Nanobody substitutions against a DUF6265 protein

The target is a DUF6265 domain-containing protein from Sphingosinithalassobacter.

Target sequence: MLRTMLLPIAALALAANQSAAPTIADVAFMAGEWGATDADGWTIEHWSQPAGGTMMGYAMSGDDSVTFREFLRIAPDAEGTLALVVTGVDLTPVAFTLTETAPNRVTFEAPEHDYPQKISYMRDGDVMVATISMADGSNPSTWEYRRR

Starting nanobody, numbered sequentially rather than by an antibody scheme: EVQLLESGGGLVQPGGSLRLSCAASGRTSRIFSLGWFRQAPGKGREFVATIIWNPDYTYYGDSVKGRFTISRDNSKNTAYLQMNSLRAEDTAVYYCAASRSPRLSLPTEDGYDYWGQGTQVTVSS

A model of the two together, with the target as the first chain:
């Protein structure tokens, strides 16, 4: 009788950690290769499957050649909170700390960054929508990817 | 391919005003931001101002805040830099730049993929 009570408590602790402290599993919906193409060019954003609590990625776009590229990762920061780290050509990283999760949605923030201060991803099937803005949600810009 | 053509530079007295234009042509639909940089003789490029494709947001270098205004014509691929209360230290070649990077709208030249040839602004009495 009492032995099963100890196991449920341990299971509840694990469940509480998953719901109270987001893990890489909460952003795994972003994994895959995502693209958008129009008459003026193409964009690709790639996210690896989770490994070691980390997802690695890149974004690039171009027309006849590559005209933009970034390296991306989602991993715990020094405080143990997931952060989206963006590294461009100057190799100076900008970290956006996770502030909100929901099924198929995640939000990262860097209130000290000039613009953007907030980056959100939302997935609906083979569509992923990214939105950037100031921290209070002002000056939004949104774009749409399709799974490739 | 995006081409950027600056215009509107010239000679002006201290306290005067100039308006620079940057016309973008070619494959422009994926431009996320347009910005201005300047380079004085013997110095590196200094960030001046950026406007995000969404015209609600503009960002200025500290040395020009309150004096310069960047804008963009909604129906055109043209950015404008209105420069008021000009000072001798504003003398520089001004470059228009364009970026396709939405997450790194940084005030550094590395965030911009396309550059114009530059236009000279000279402020002297």

All structures and outcomes here are computed, so real binding may differ.

What does Thr108His in the binder's CDR3 do?

Result: Predicted binding is essentially unchanged. Threonine only grazes target Asp90 and histidine finds no stable partner, so little seems at stake. The starting nanobody remains the parent sequence.

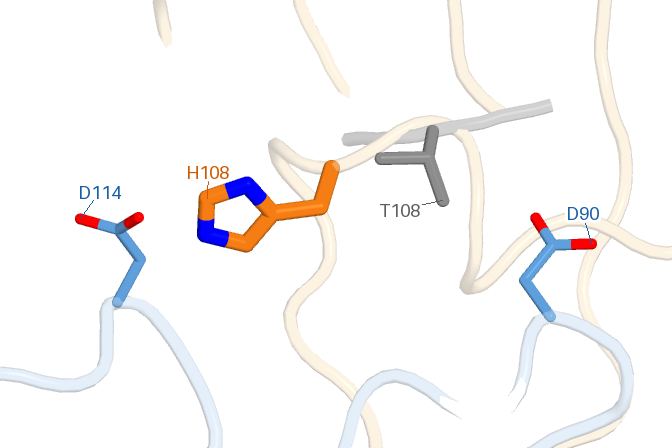
Thr108His near target Asp90 and Asp114, with the old side chain gray, the new one orange and target residues blue. The close-ups each come from a single predicted structure, whose polar contacts are dashed; the text follows the consensus of the predictions, so the two can differ.

How does a design with Arg27Asn in CDR1, Tyr57Leu in CDR2 and Asp113Ser in CDR3 fare?

Result: Computed binding goes up. Binder position 27 trades a salt bridge with target Asp64 for a hydrogen bond to the Ala39 backbone. Leu57 rests against target Asp114, giving up tyrosine's wider contacts. Ser113 hydrogen-bonds to the backbone of target Thr67, which aspartate hardly reached. Shedding a negative charge may suit this acidic target, but no substitution can be credited alone. All three enter the parent sequence.

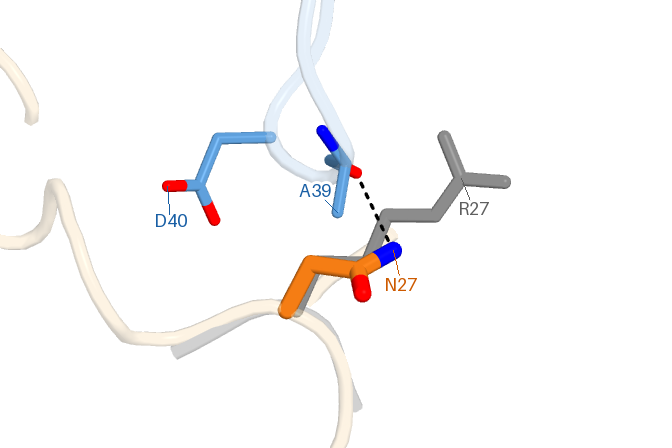
Arg27Asn near target Ala39 and Asp40, with the old binder overlaid on the new pose.

What follows from Tyr59Gln in CDR2 with Ser113Tyr and Tyr114Pro in CDR3?

Result: This design is inferior by the score and is dropped. Gln59 preserves the hydrogen bond to target Asp114. Binder positions 113 and 114, however, lose their hold on target Thr67 and Asp63, a likely source of the decline.

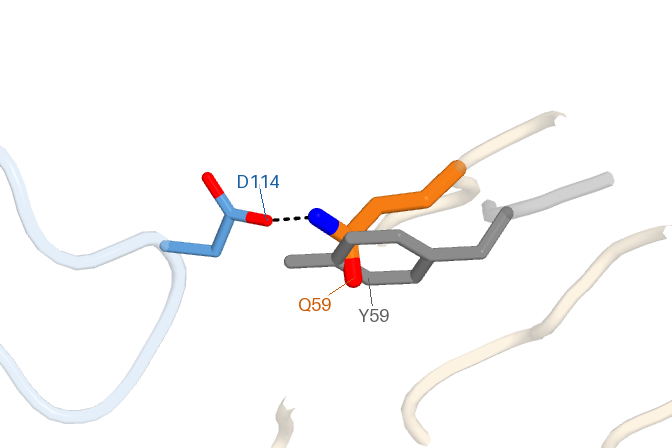
Tyr59Gln beside target Asp114.

What is the effect of Ser29Val in CDR1?

Result: The substitution is predicted to be harmful and is not kept. Serine hydrogen-bonds to target Asp40, whereas valine merely leans against it, and the pose shifts. A nonpolar branch is probably a poor partner for that carboxylate.

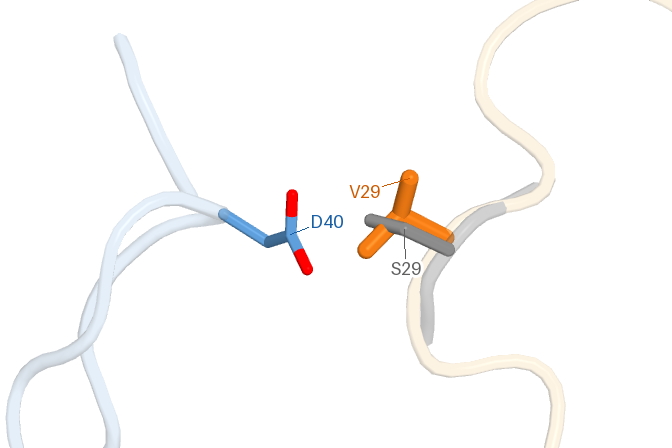
Ser29Val beside target Asp40, with the old binder overlaid on the new pose.

How do Ser105Ile and Leu106Val in CDR3 perform together?

Result: Predicted binding is improved, and both join the parent sequence. Both old side chains only skimmed the target. Ile105 has no steady contact, but Val106 settles against target Val89 and Asp90, and binder Arg103 and Leu104 gain packing. The loop may sit better, though the pair's effects cannot be separated.

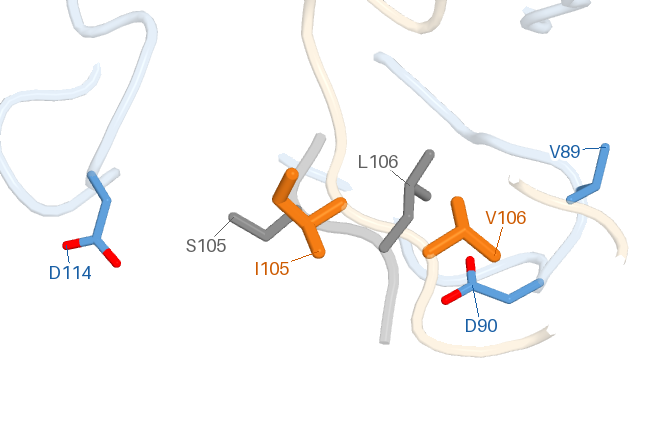
Leu106Val and Ser105Ile near target Val89, Asp90 and Asp114.

What happens with Pro107Thr in CDR3?

Result: Computed binding goes down, so the parent sequence stands. Proline brushes target Asp90, while threonine makes no lasting contact. Binder Val106 also leaves Asp90, and binder Arg103 loses its backbone hydrogen bond to target His113, suggesting an indirect effect on loop shape in this setting.

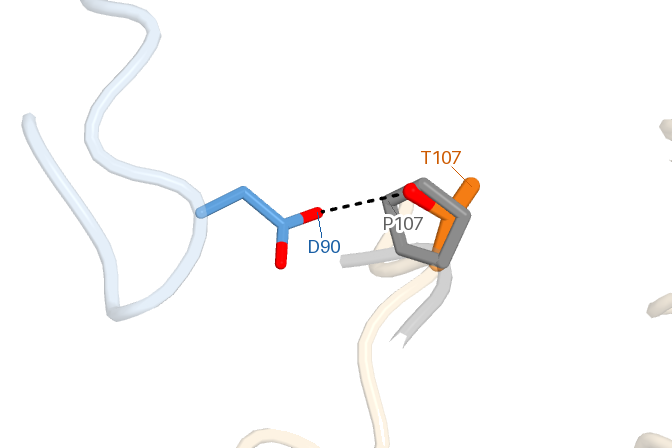
Pro107Thr near target Asp90.

What do Arg103His and Tyr114Lys in CDR3 bring?

Result: The design is far inferior by the score and is discarded. The model cannot place it reliably, so its contacts are unknown. In the parent sequence, Arg103 forms a salt bridge with target Glu70, hydrogen-bonds to Tyr121 and lies against Val86, Pro116, Ile119 and Ile132. Shorter, mostly neutral histidine is unlikely to do all this, but the binder's Tyr114, which bonded to target Asp63, is lost too.

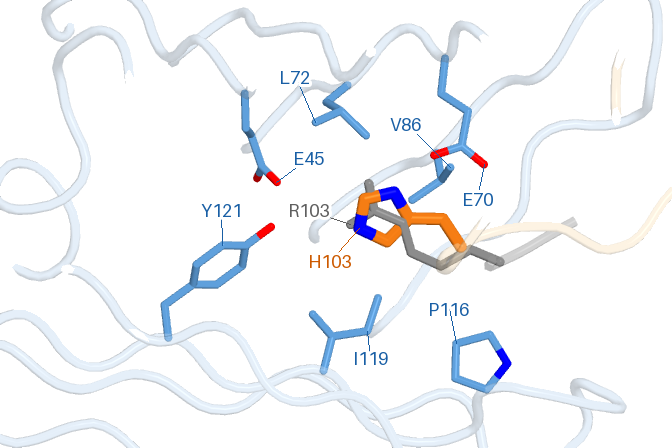
Arg103His among target Glu45, Glu70, Leu72, Val86, Pro116, Ile119 and Tyr121.

How does the binder respond to Thr28Lys in CDR1, Pro55His in CDR2 and Ser113Leu in CDR3?

Result: Predicted binding is sharply reduced, and none is retained. Position 28 stays marginal. His55 gains hydrogen bonds to target Asn139, Pro140 and Ser141 but abandons proline's packing on Tyr115 and Met134. Leu113 loses serine's bond to target Thr67. The new hydrogen bonds apparently do not repay the losses.

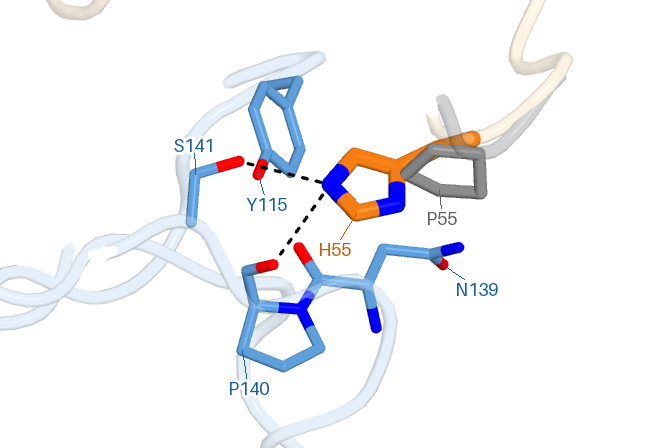
Pro55His near target Tyr115, Asn139, Pro140 and Ser141, with the old binder overlaid on the new pose.

What comes of Arg100Tyr, Pro107Thr and Tyr114Arg, all in CDR3?

Result: The combination is predicted to be beneficial and becomes the parent sequence. Tyr100 exchanges a salt bridge with target Asp40 for packing on Phe68. Arg114 forms a salt bridge with target Asp63 and hydrogen-bonds to Ser65 and Val66, a richer polar network than tyrosine's. Thr107 still lacks a steady partner and was unfavorable alone, so the gain probably comes from the other two.

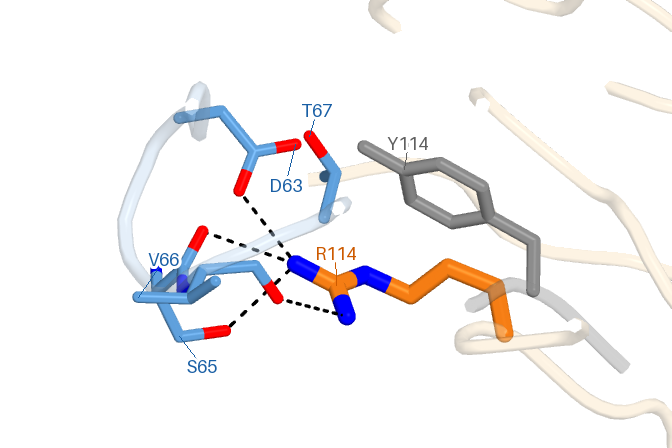
Tyr114Arg near target Asp63, Ser65, Val66 and Thr67.

How does Pro55Ala in CDR2 fare with Pro102Ser and Asp110Lys in CDR3?

Result: Computed binding goes down steeply, and the design is set aside. Ala55 still meets target Tyr115 and Asn139, Ser102 still meets Phe68 and Trp143, and binder position 110 stays peripheral. These contacts do not explain the fall; removing two prolines may loosen the loops.

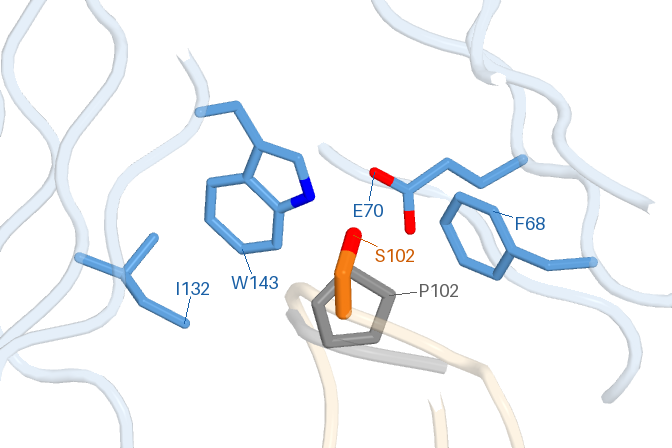
Pro102Ser near target Phe68, Glu70, Ile132 and Trp143.

What is the outcome of Pro102Gln, Leu104Arg and Arg114Lys in CDR3?

Result: The set is predicted to be strongly deleterious and is not adopted. Gln102 keeps proline's partners but lacks its rigidity. Arg104 gains a salt bridge with target Asp90, yet places a charge beside the nonpolar Val86 and Val94 that leucine covered. Lys114 keeps the salt bridge to target Asp63 but loses arginine's bonds to Ser65 and Val66. Any of these could contribute.

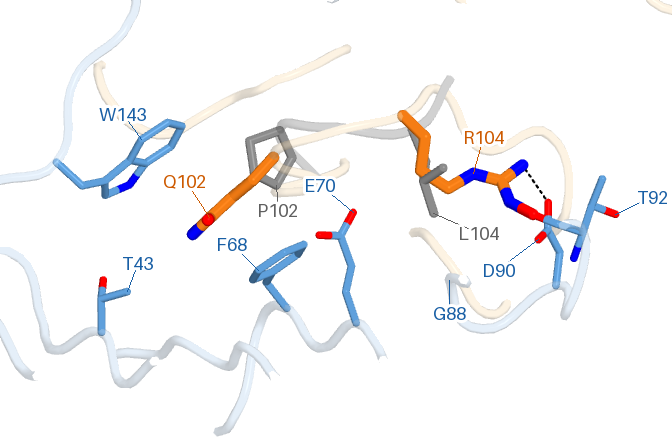
Leu104Arg and Pro102Gln near target Phe68, Glu70, Asp90, Thr92 and Trp143.

What do Phe32Tyr in CDR1 and Tyr59Asp in CDR2 do?

Result: Predicted binding is greatly reduced, leaving the parent sequence in place. Phe32 lay against target Trp143 and Tyr59 hydrogen-bonded to target Asp114; neither replacement holds a contact. The added hydroxyl may not suit a nonpolar site, and Asp59 would be expected to repel the target's aspartate.

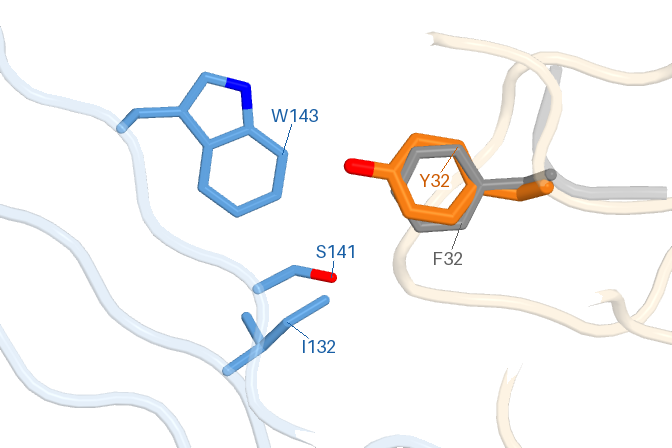
Phe32Tyr near target Ile132, Ser141 and Trp143.

How does Asn27Arg in CDR1 perform alongside Leu104Asn and Arg114Tyr in CDR3?

Result: The design is inferior by the score and is passed over. The pose shifts, and Arg27 takes up a salt bridge with target Asp63 as Tyr114 gives one up. Asn104 loses leucine's packing on target Glu70, Val86 and Val94, again hinting that this spot prefers a nonpolar side chain.

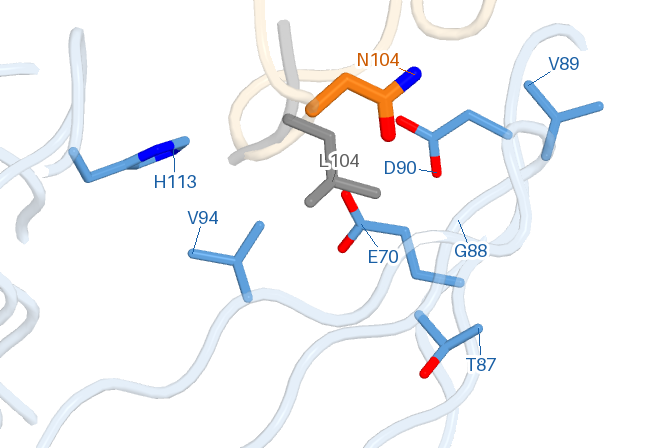
Leu104Asn near target Glu70, Val89, Asp90, Val94 and His113.

What is the effect of Ile105Ser in CDR3?

Result: Computed binding goes up markedly, and serine returns to the parent sequence. Isoleucine had come to rest against target Asp114, and serine hydrogen-bonds to it, plausibly a better match for a carboxylate. Serine scarcely reached that residue earlier, so its value seems to depend on the surrounding loop. The earlier paired gain may have owed more to Leu106Val.

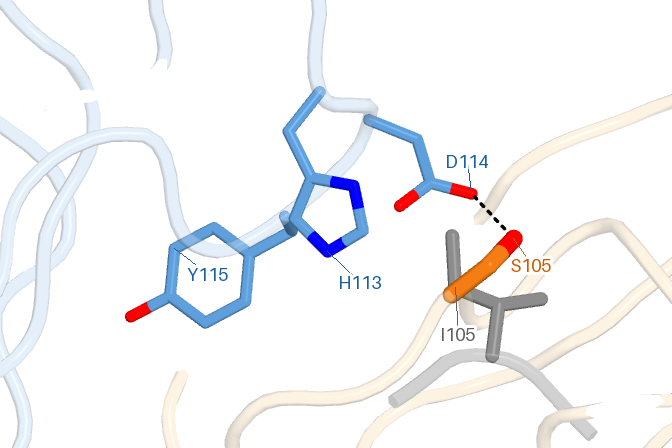
Ile105Ser near target His113, Asp114 and Tyr115.

What follows from Pro55Ile in CDR2 with Tyr100Phe and Ser105Gly in CDR3?

Result: Predicted binding is reduced, and the design is not carried forward. Ile55 retains packing on target Tyr115 and Asn139, as Phe100 does on Phe68. Gly105 has no hydroxyl to offer target Asp114, and binder Asn54 loses its bonds to target Ser141; either loss may matter.

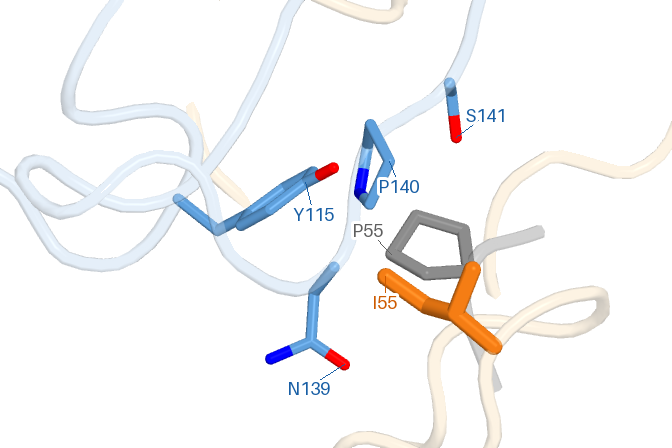
Pro55Ile near target Tyr115, Asn139, Pro140 and Ser141.

What does Arg30Trp in CDR1 do?

Result: The substitution is predicted to be neutral, and the parent sequence stays. Arginine forms a salt bridge with target Asp38 and hydrogen-bonds to Gly41 and Thr43. Tryptophan instead lies across target Ala36, Asp38, Trp42 and Thr43, its broad packing apparently offsetting the lost polar bonds.

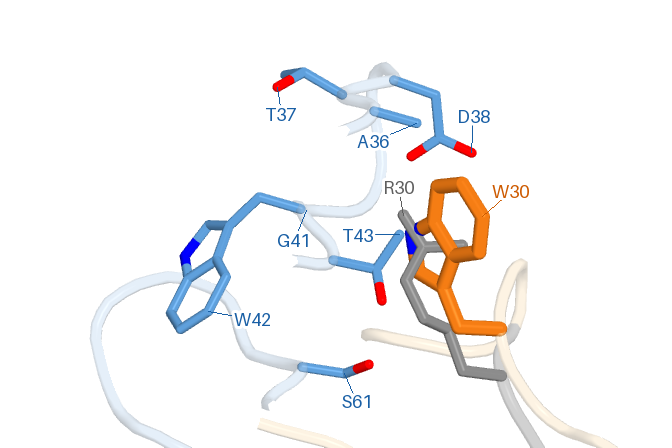
Arg30Trp near target Ala36, Asp38, Gly41, Trp42 and Thr43.

The best design overall is the one produced by Ile105Ser. It is far superior to the start by the score, has a confidently modelled interface, and carries Arg27Asn, Tyr57Leu, Arg100Tyr, Leu106Val, Pro107Thr, Asp113Ser and Tyr114Arg.

Final sequence: EVQLLESGGGLVQPGGSLRLSCAASGNTSRIFSLGWFRQAPGKGREFVATIIWNPDLTYYGDSVKGRFTISRDNSKNTAYLQMNSLRAEDTAVYYCAASYSPRLSVTTEDGYSRWGQGTQVTVSS

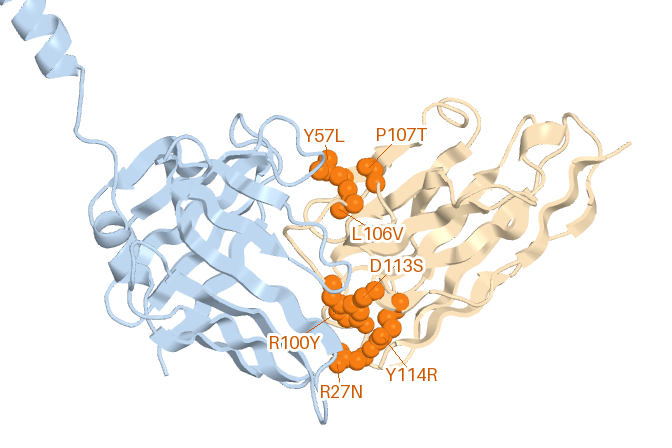
The final complex, with the target pale blue, the binder pale orange and side chains that differ from the start as orange spheres.

The predictions favor a binder centered on CDR3. Its Arg103 pairs with target Glu45 and Glu70 amid nonpolar residues, flanked by rigid Pro102 on target Trp143 and nonpolar Leu104 on target Val86, while an aromatic ring at binder position 100 meets target Phe68. Target Asp114 is best served by hydrogen-bond donors, here binder Ser105, Thr107, Tyr59 and the Val106 backbone. Binder Phe32, Pro55 and Leu57 cover target Tyr115. In CDR1, position 29 favors serine over valine, and position 30 accepts arginine or tryptophan. Binder Ser113 and Arg114 belong to improved designs, though neither has a steady contact in the final model.

The predictions argue against nonpolar branches facing target Asp40 or Asp114, an acid at binder position 59, polar residues at 104, and replacing the binder's Arg103, Pro55 or Pro102. Apart from the cases at positions 29 and 105, these warnings rest on combined substitutions and are less certain.